Designing a minibinder for a GNAT family N-acetyltransferase

Target, a GNAT family N-acetyltransferase: MNDTTRGDRAPEPVTDGIPAGYEVSTDPDRLDLALIHHWLSTDAYWALGRPRERQDRAVAGSLNFGLYEKDTAGGGPARQVGYARVVTDHTTFAWLCDVYIAPVARGKGLGTALVTHIRDHLAPCGLRRILLATGDAHEIYARVGFEPLADPGKWMALGFR

Starting binder: MSLEEKALEFFEEVAGLKVSDVEVKVFDPSPMEDPDVVLAISIKVNEDTYYVVLGRDDGGKVRLELYKYENGQQSLVKTKIV

The two are predicted to dock like this:
Amino acid sequence: MNDTTRGDRAPEPVTDGIPAGYEVSTDPDRLDLALIHHWLSTDAYWALGRPRERQDRAVAGSLNFGLYEKDTAGGGPARQVGYARVVTDHTTFAWLCDVYIAPVARGKGLGTALVTHIRDHLAPCGLRRILLATGDAHEIYARVGFEPLADPGKWMALGFR
Amino acid sequence: MSLEEKALEFFEEVAGLKVSDVEVKVFDPSPMEDPDVVLAISIKVNEDTYYVVLGRDDGGKVRLELYKYENGQQSLVKTKIV
């Protein structure tokens, strides 16, 4: 039961579902806010033209996930290559939004990996569900375990103008 | 003229650039989080300079809004009712 006493070997790295060479962090000091704003306001269909001050307020009120490419050659800082935002009280409600992968990092399963990481990060909170809306990525979210709302008629919205 | 054509003409007039010299990407506005947007276009001039044109429903007309993104700075350049 305690046969690990022969362990003069380093433990094997634990793979958490994020591909080697990348990492995810919720540390707000690592976020490149200008880059996130540029991505969303110029290349994300749901957020085109979003004002910078509005983006910054949204970040300040949310749990933010940065996706970073490690700099294995130079020892320099990791480059931010993705982002996602969760509106949550860590207890009863979570809304996943603003999921973005930089074009240079696409095609590597990083979007699915990031969302999977977020699901697993929130799992200990005891949330009943995580909500999102998507116009074009239903298959990616379905792989993570998201389903269409079972009874969409129970959900209501009040529009502001 | 289509709303898209009006928006691109507005971009050319205000920015002083030709559509043929830039990379244009037209987005479907229907899934956008802002429901009054009926047109959304992103225009890449180069790695440091982009424009975005939004068209918003405004009482049966459309308000075009031209945003410029330059060296990490965003500004609203001009609006036009069409």

Every structure and outcome here reflects how a prediction model sees the interface, and none comes from an experiment.

1. Binder Leu54, on the third strand, rests against target Leu48. What does Leu54→Phe do? The variant is far less likely to bind, by the model, than the starting design. It cannot be placed reliably on the target, perhaps because a rigid ring needs more room than this spot offers.

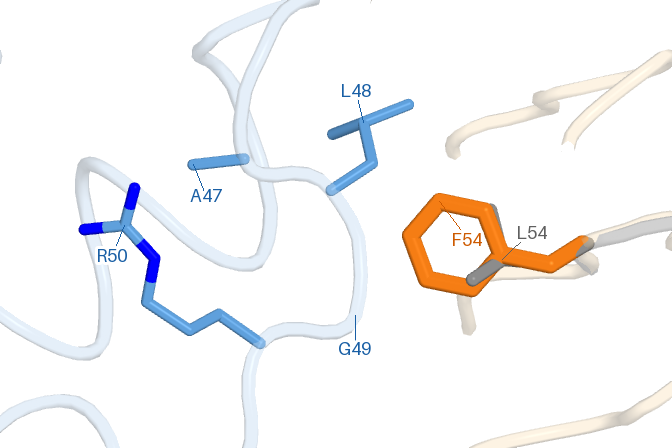
Leu54→Phe laid onto the earlier design's pose, with the old side chain gray, the new one orange and target residues Ala47 to Arg50 blue. Throughout, dashed lines are the polar contacts of just the one model drawn; the text goes by what most predictions agree on, which may be fewer bonds.

2. Binder Tyr50, on the same strand, lies against target His38 and Thr42. How does Tyr50→Ile fare? The model finds binding about as likely as before, so the starting design stays. Ile50 touches only Thr42, and binder Tyr69 loses contact with target His37, suggesting that neither histidine contact is essential.

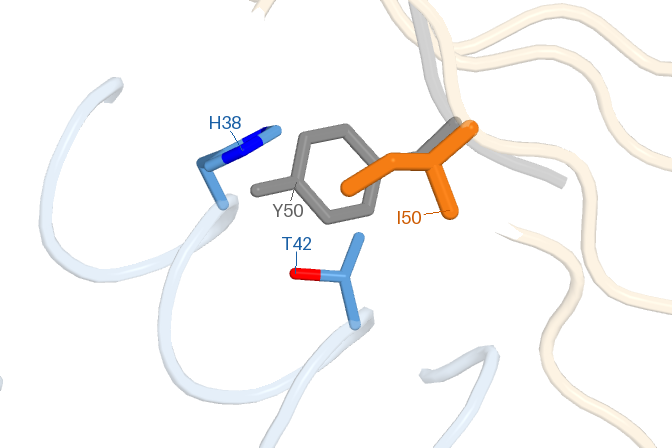
Tyr50→Ile beside target His38 and Thr42.

3. What if that same ring against target His38 and Thr42 gives way to leucine, in Tyr50→Leu? This variant is more likely to bind, by the model, and becomes the best design so far. Leu50 also touches only Thr42, but binder Tyr69 gains a hydrogen bond to target Ser41. Meanwhile binder Lys25 and Phe27 let go of target Asp43, and binder Ser42 loses its hydrogen bond to the Thr42 backbone. Leucine's shape may let the sheet settle in a way that suits Tyr69.

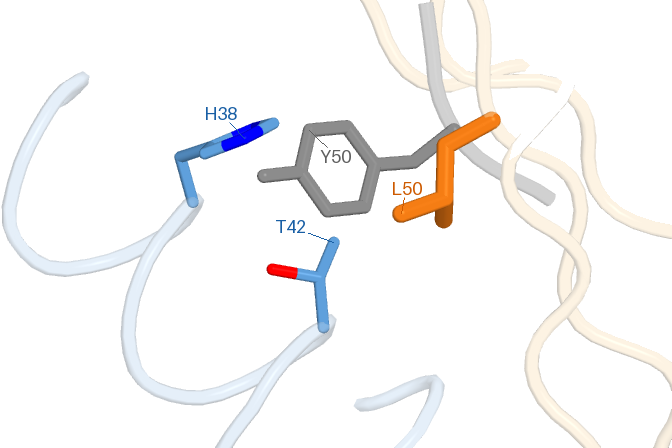
Tyr50→Leu beside target His38 and Thr42.

4. In a binder loop, Asp28 has no steady partner, while Glu33 forms a salt bridge with target Arg50, shares a backbone hydrogen bond with target Trp46 and sits near the like charge of target Asp98. What comes of Asp28→Asn + Glu33→Asp? By the model, binding becomes less likely. Asn28 grazes target Tyr45, and Asp33 keeps the salt bridge but lies against Trp46 without the backbone bond. Nearby contacts shift too: binder Ser30 meets Tyr45 and Trp46, while binder Pro31 and Met32 lose their partners. The shorter acid may pull the loop out of position, though the two replacements cannot be judged separately.

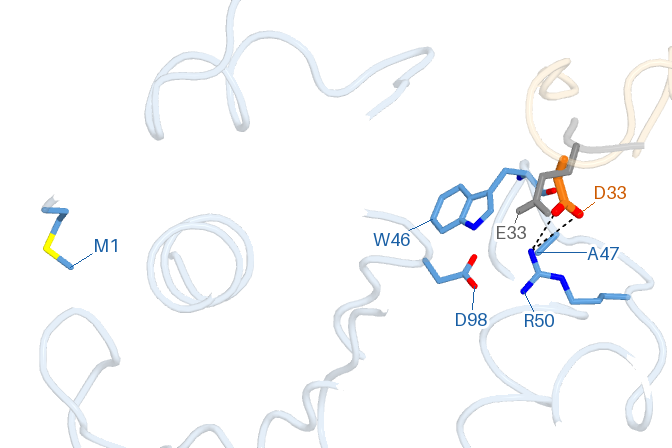
Glu33→Asp with target Trp46, Ala47, Arg50 and Asp98.

5. Binder Tyr69, on the fourth strand, covers target Ser41 and Thr42 and hydrogen-bonds to Ser41. Where does Tyr69→Glu lead? The model rates the variant far less likely to bind and gives it no dependable position. Glutamate can accept hydrogen bonds, but it probably cannot replace the ring's packing, and its charge is costly to bury.

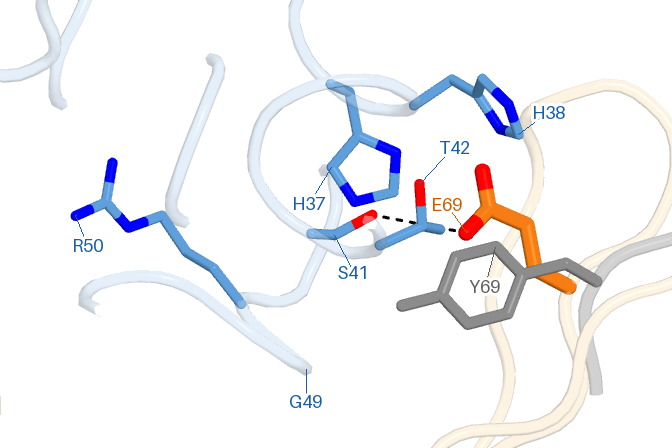
Tyr69→Glu near target His37, His38, Ser41 and Thr42.

6. And Tyr69→Phe, which keeps the ring that covers target Ser41 and Thr42 and removes only the hydroxyl? Binding is again far less likely, by the model, and no convincing complex emerges. The ring alone appears insufficient, which points to the hydroxyl and its bond with Ser41 as important in this design.

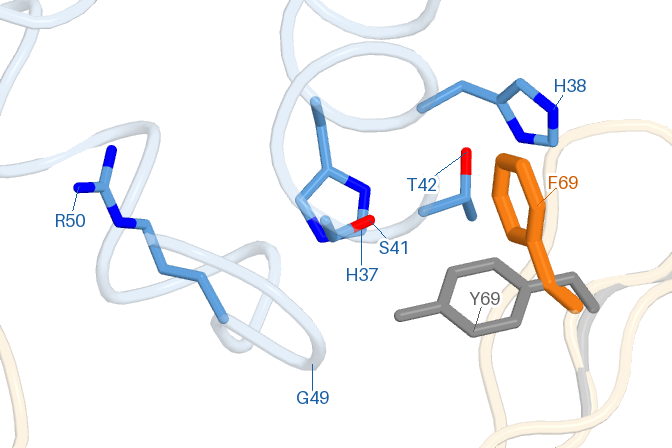
Tyr69→Phe laid onto the earlier design's pose, near target His37, His38, Ser41 and Thr42.

7. Binder Ala40, on the second strand, only brushes target Leu48. What happens with the larger side chain of Ala40→Phe? The variant is far less likely to bind in the model's view, and its placement is uncertain. A light contact need not mean an empty pocket, and the ring may crowd Leu48 or the binder side chains around it.

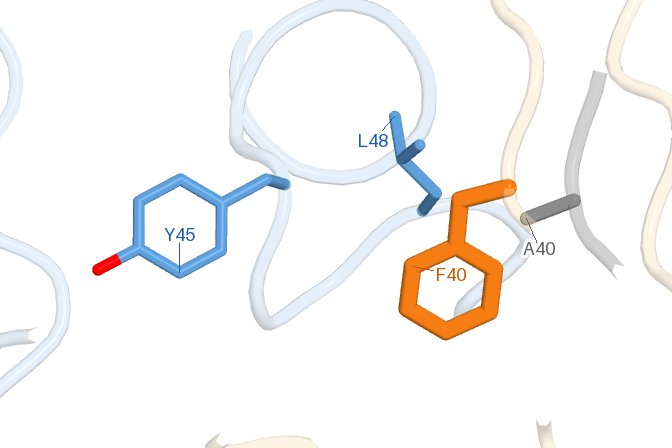
Ala40→Phe near target Tyr45 and Leu48.

8. Binder Phe27, on the first strand, lies against target Tyr45 and Leu48, and binder Leu50 against target Thr42. What does Phe27→Tyr + Leu50→Tyr bring? The modelled likelihood of binding hardly moves, and the pair is not kept. Tyr27 retains both partners and adds packing and a hydrogen bond with target Asp43, while Tyr50 reaches target His38 again. Binder Ser42 regains its bond to Thr42, and binder Pro35 meets target Arg161. Extra contacts do not by themselves improve a prediction.

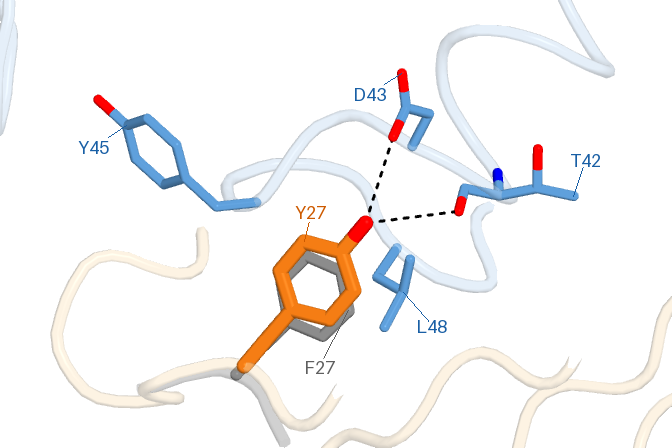
Phe27→Tyr with target Thr42, Asp43, Tyr45 and Leu48.

9. Of two binder loop residues, Asp21 makes no lasting contact and Met32 leans on target Leu48. How does Asp21→Asn + Met32→Glu compare? It is less likely to bind, by the model, than the best design so far. Neither new residue holds on to the target. Binder Pro31 leaves target Tyr45 and binder Glu33 loses its backbone bond to target Trp46, although the contacts with target Asp43 return. A carboxylate probably makes a poor neighbour for the nonpolar Leu48, but Asn21 may also play a part.

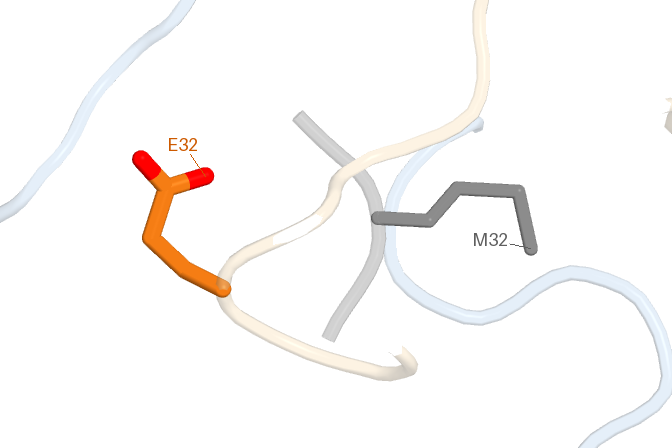
Met32→Glu, with the old binder laid onto the new pose and no target residue near enough to draw.

10. Binder Glu33 bonds with target Trp46 and Arg50 close to target Asp98, and binder Ala40 just reaches target Leu48. What follows from Glu33→Gln + Ala40→Leu? The model judges binding far less likely and finds no trustworthy arrangement. Glutamine would ease any repulsion from Asp98 but give up the salt bridge, while leucine may crowd position 40, as suspected for phenylalanine. Either or both could be responsible.

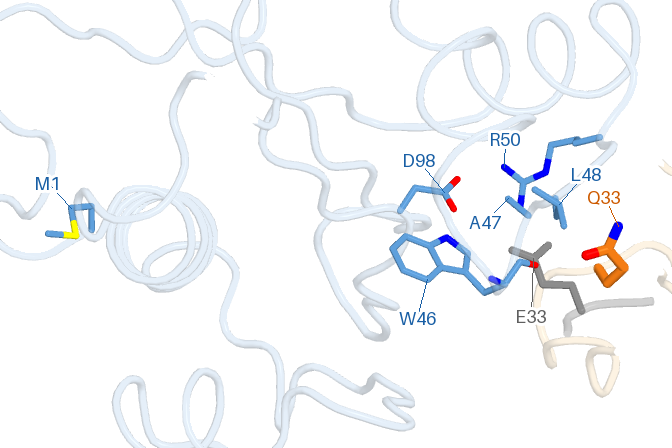
Glu33→Gln with target Trp46, Leu48, Arg50 and Asp98.

11. Binder Leu50 touches target Thr42. What is the effect of shortening it with Leu50→Val? By the model, this variant is less likely to bind. Val50 touches target His38 as well as Thr42, and the contacts lost in variant 3 come back, but binder Tyr69 loses its hydrogen bond to target Ser41. That bond may matter more than those regained. Isoleucine, which like valine branches next to the backbone, did not produce it either.

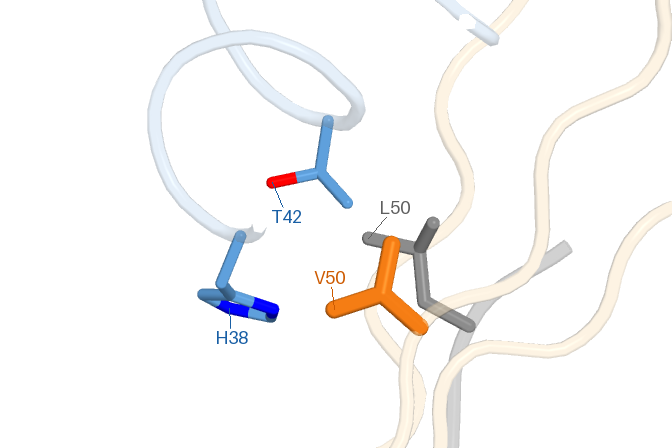
Leu50→Val beside target His38 and Thr42.

12. Binder Phe27 contacts target Tyr45 and Leu48, and Pro31 in the binder loop also meets Tyr45. How does Phe27→Tyr + Pro31→Ile turn out? It is about equally likely to bind, by the model, so the best design so far stands. Both new residues keep their predecessors' partners, and binder Pro35 picks up target Arg161. These positions seem to tolerate changes that preserve the packing around Tyr45.

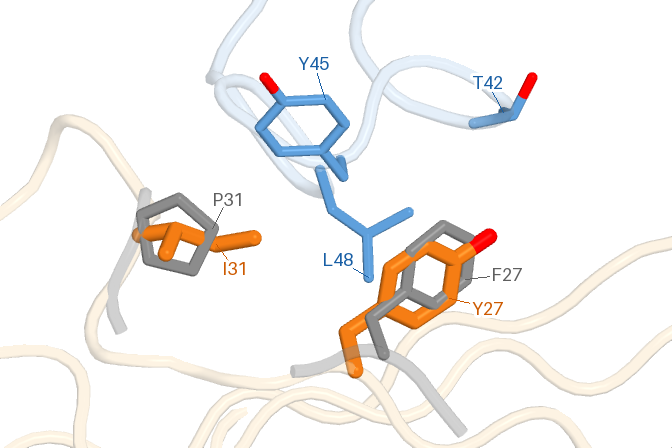
Phe27→Tyr + Pro31→Ile with target Thr42, Tyr45 and Leu48.

13. What about Phe27→Met, which trades the binder's ring against target Tyr45 and Leu48 for a flexible nonpolar chain? Binding becomes far less likely, by the model, with no reliable fit to inspect. Since both variants carrying tyrosine here hold their ground, the position probably needs a flat aromatic surface as well as nonpolar character.

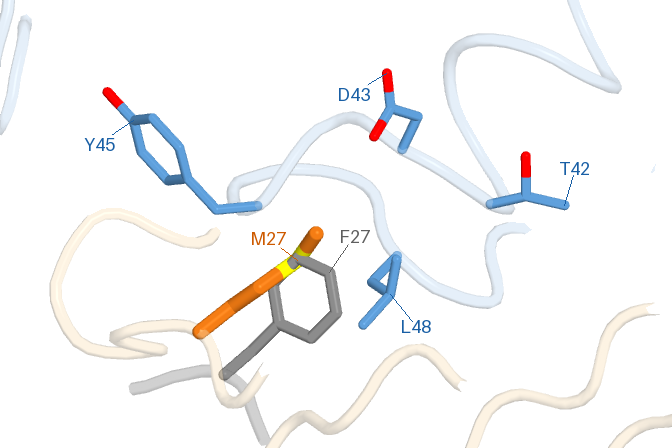
Phe27→Met with target Thr42, Asp43, Tyr45 and Leu48.

14. Binder Met32 has one partner, target Leu48. What does Met32→His change? The variant is far more likely to bind, by the model, and is carried forward as the best design so far. His32 sits against target Trp46 and Leu48 and hydrogen-bonds to the Leu48 backbone. Binder Lys25 recovers its salt bridge with target Asp43, binder Phe27 touches Asp43 again, and binder Glu33 meets target Ala47. Histidine plausibly anchors the loop by supplying both a ring for packing and a nitrogen for hydrogen bonding.

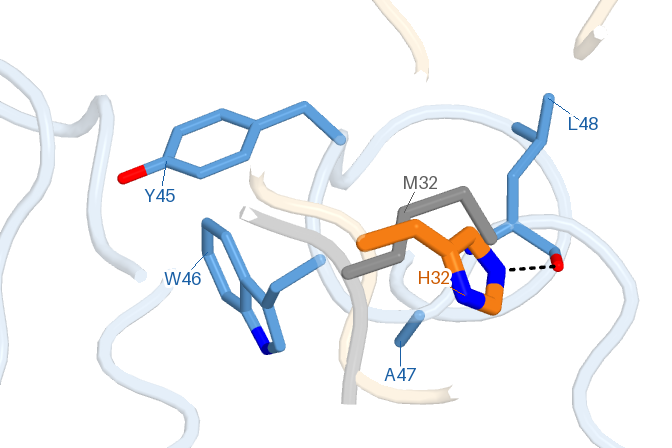
Met32→His with target Tyr45, Trp46, Ala47 and Leu48.

15. Binder His32 now engages target Trp46 and Leu48, while binder loop residue Asp36 skims target Arg161. Where does His32→Val + Asp36→Gln leave the design? It is far less likely to bind, by the model, and has no clear position on the target. Valine offers neither a ring nor a side-chain hydrogen bond, which is the likelier cause given variant 14, although Gln36 is not tested alone.

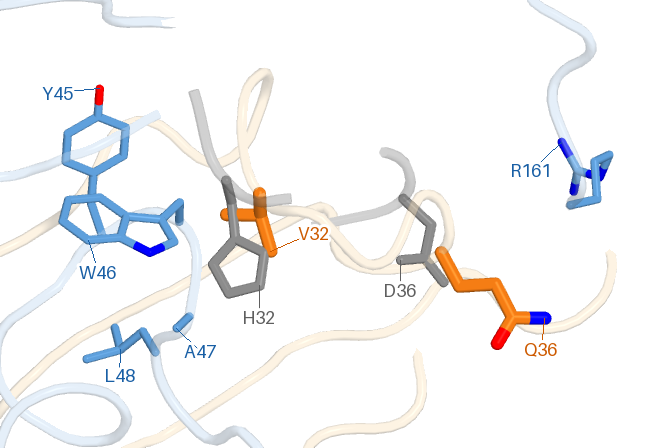
His32→Val + Asp36→Gln with target Tyr45, Trp46, Leu48 and Arg161.

16. Binder Pro31 rests on target Tyr45, and binder Leu50 on target Thr42. What results from Pro31→Phe + Leu50→Tyr? The model finds this variant more likely to bind, and both replacements are kept. Phe31 spans target Tyr45 and Gly135, and Tyr50 covers target His38 and Thr42. Binder Ser42 bonds to the Thr42 backbone and touches target Leu48, and binder Val52 gains contact with Thr42. The two rings may broaden the interface while binder Tyr69 keeps its bond to target Ser41, but neither replacement can take the credit alone.

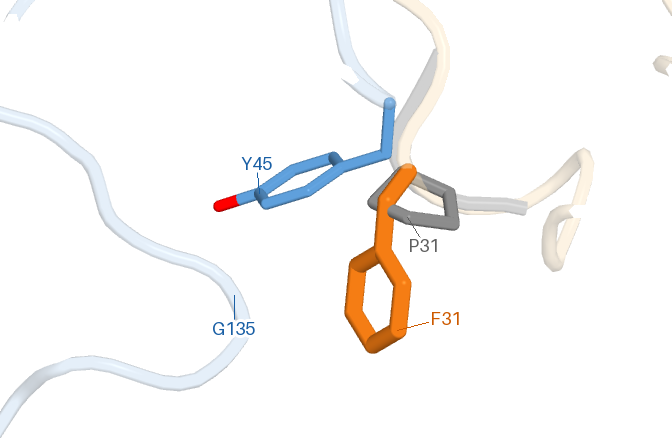
Pro31→Phe beside target Tyr45 and Gly135.

The best design overall is variant 16, which differs from the start by Pro31→Phe + Met32→His, position 50 having returned to tyrosine. By the model it is far more likely to bind than the starting design, and its interface is predicted with confidence.

Final binder: MSLEEKALEFFEEVAGLKVSDVEVKVFDPSFHEDPDVVLAISIKVNEDTYYVVLGRDDGGKVRLELYKYENGQQSLVKTKIV

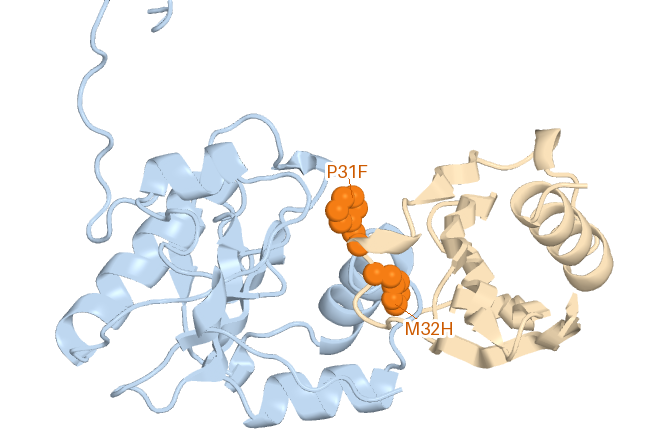
The whole final complex, with the target pale blue, the binder pale orange and the side chains from Pro31→Phe + Met32→His as orange spheres.

The predictions favor a binder that surrounds the target loop from Tyr45 to Arg50. On the binder, that means an aromatic ring at 27 against target Tyr45 and Leu48, and histidine at 32 to pack against target Trp46 and bond to the Leu48 backbone. Position 31 accepts several nonpolar side chains, with phenylalanine also reaching target Gly135. Glutamate at 33 pairs with target Arg50, and binder Val52 and Leu54 complete the packing around Leu48.

Along the neighbouring target helix, the predictions favor binder Tyr69 bonded to target Ser41, supported by binder Ser42 at target Thr42 and binder Lys25 at target Asp43. Binder position 50 depends on its setting: leucine does best among single replacements, yet tyrosine serves in the final design.

The changes to avoid in the binder, by these predictions, are phenylalanine at 54, bulk at 40, valine at 50, and loss of the ring at 27 or the hydroxyl at 69. Glutamate or valine at 32 and aspartate or glutamine at 33 also look unfavorable, though each appears only alongside a second replacement.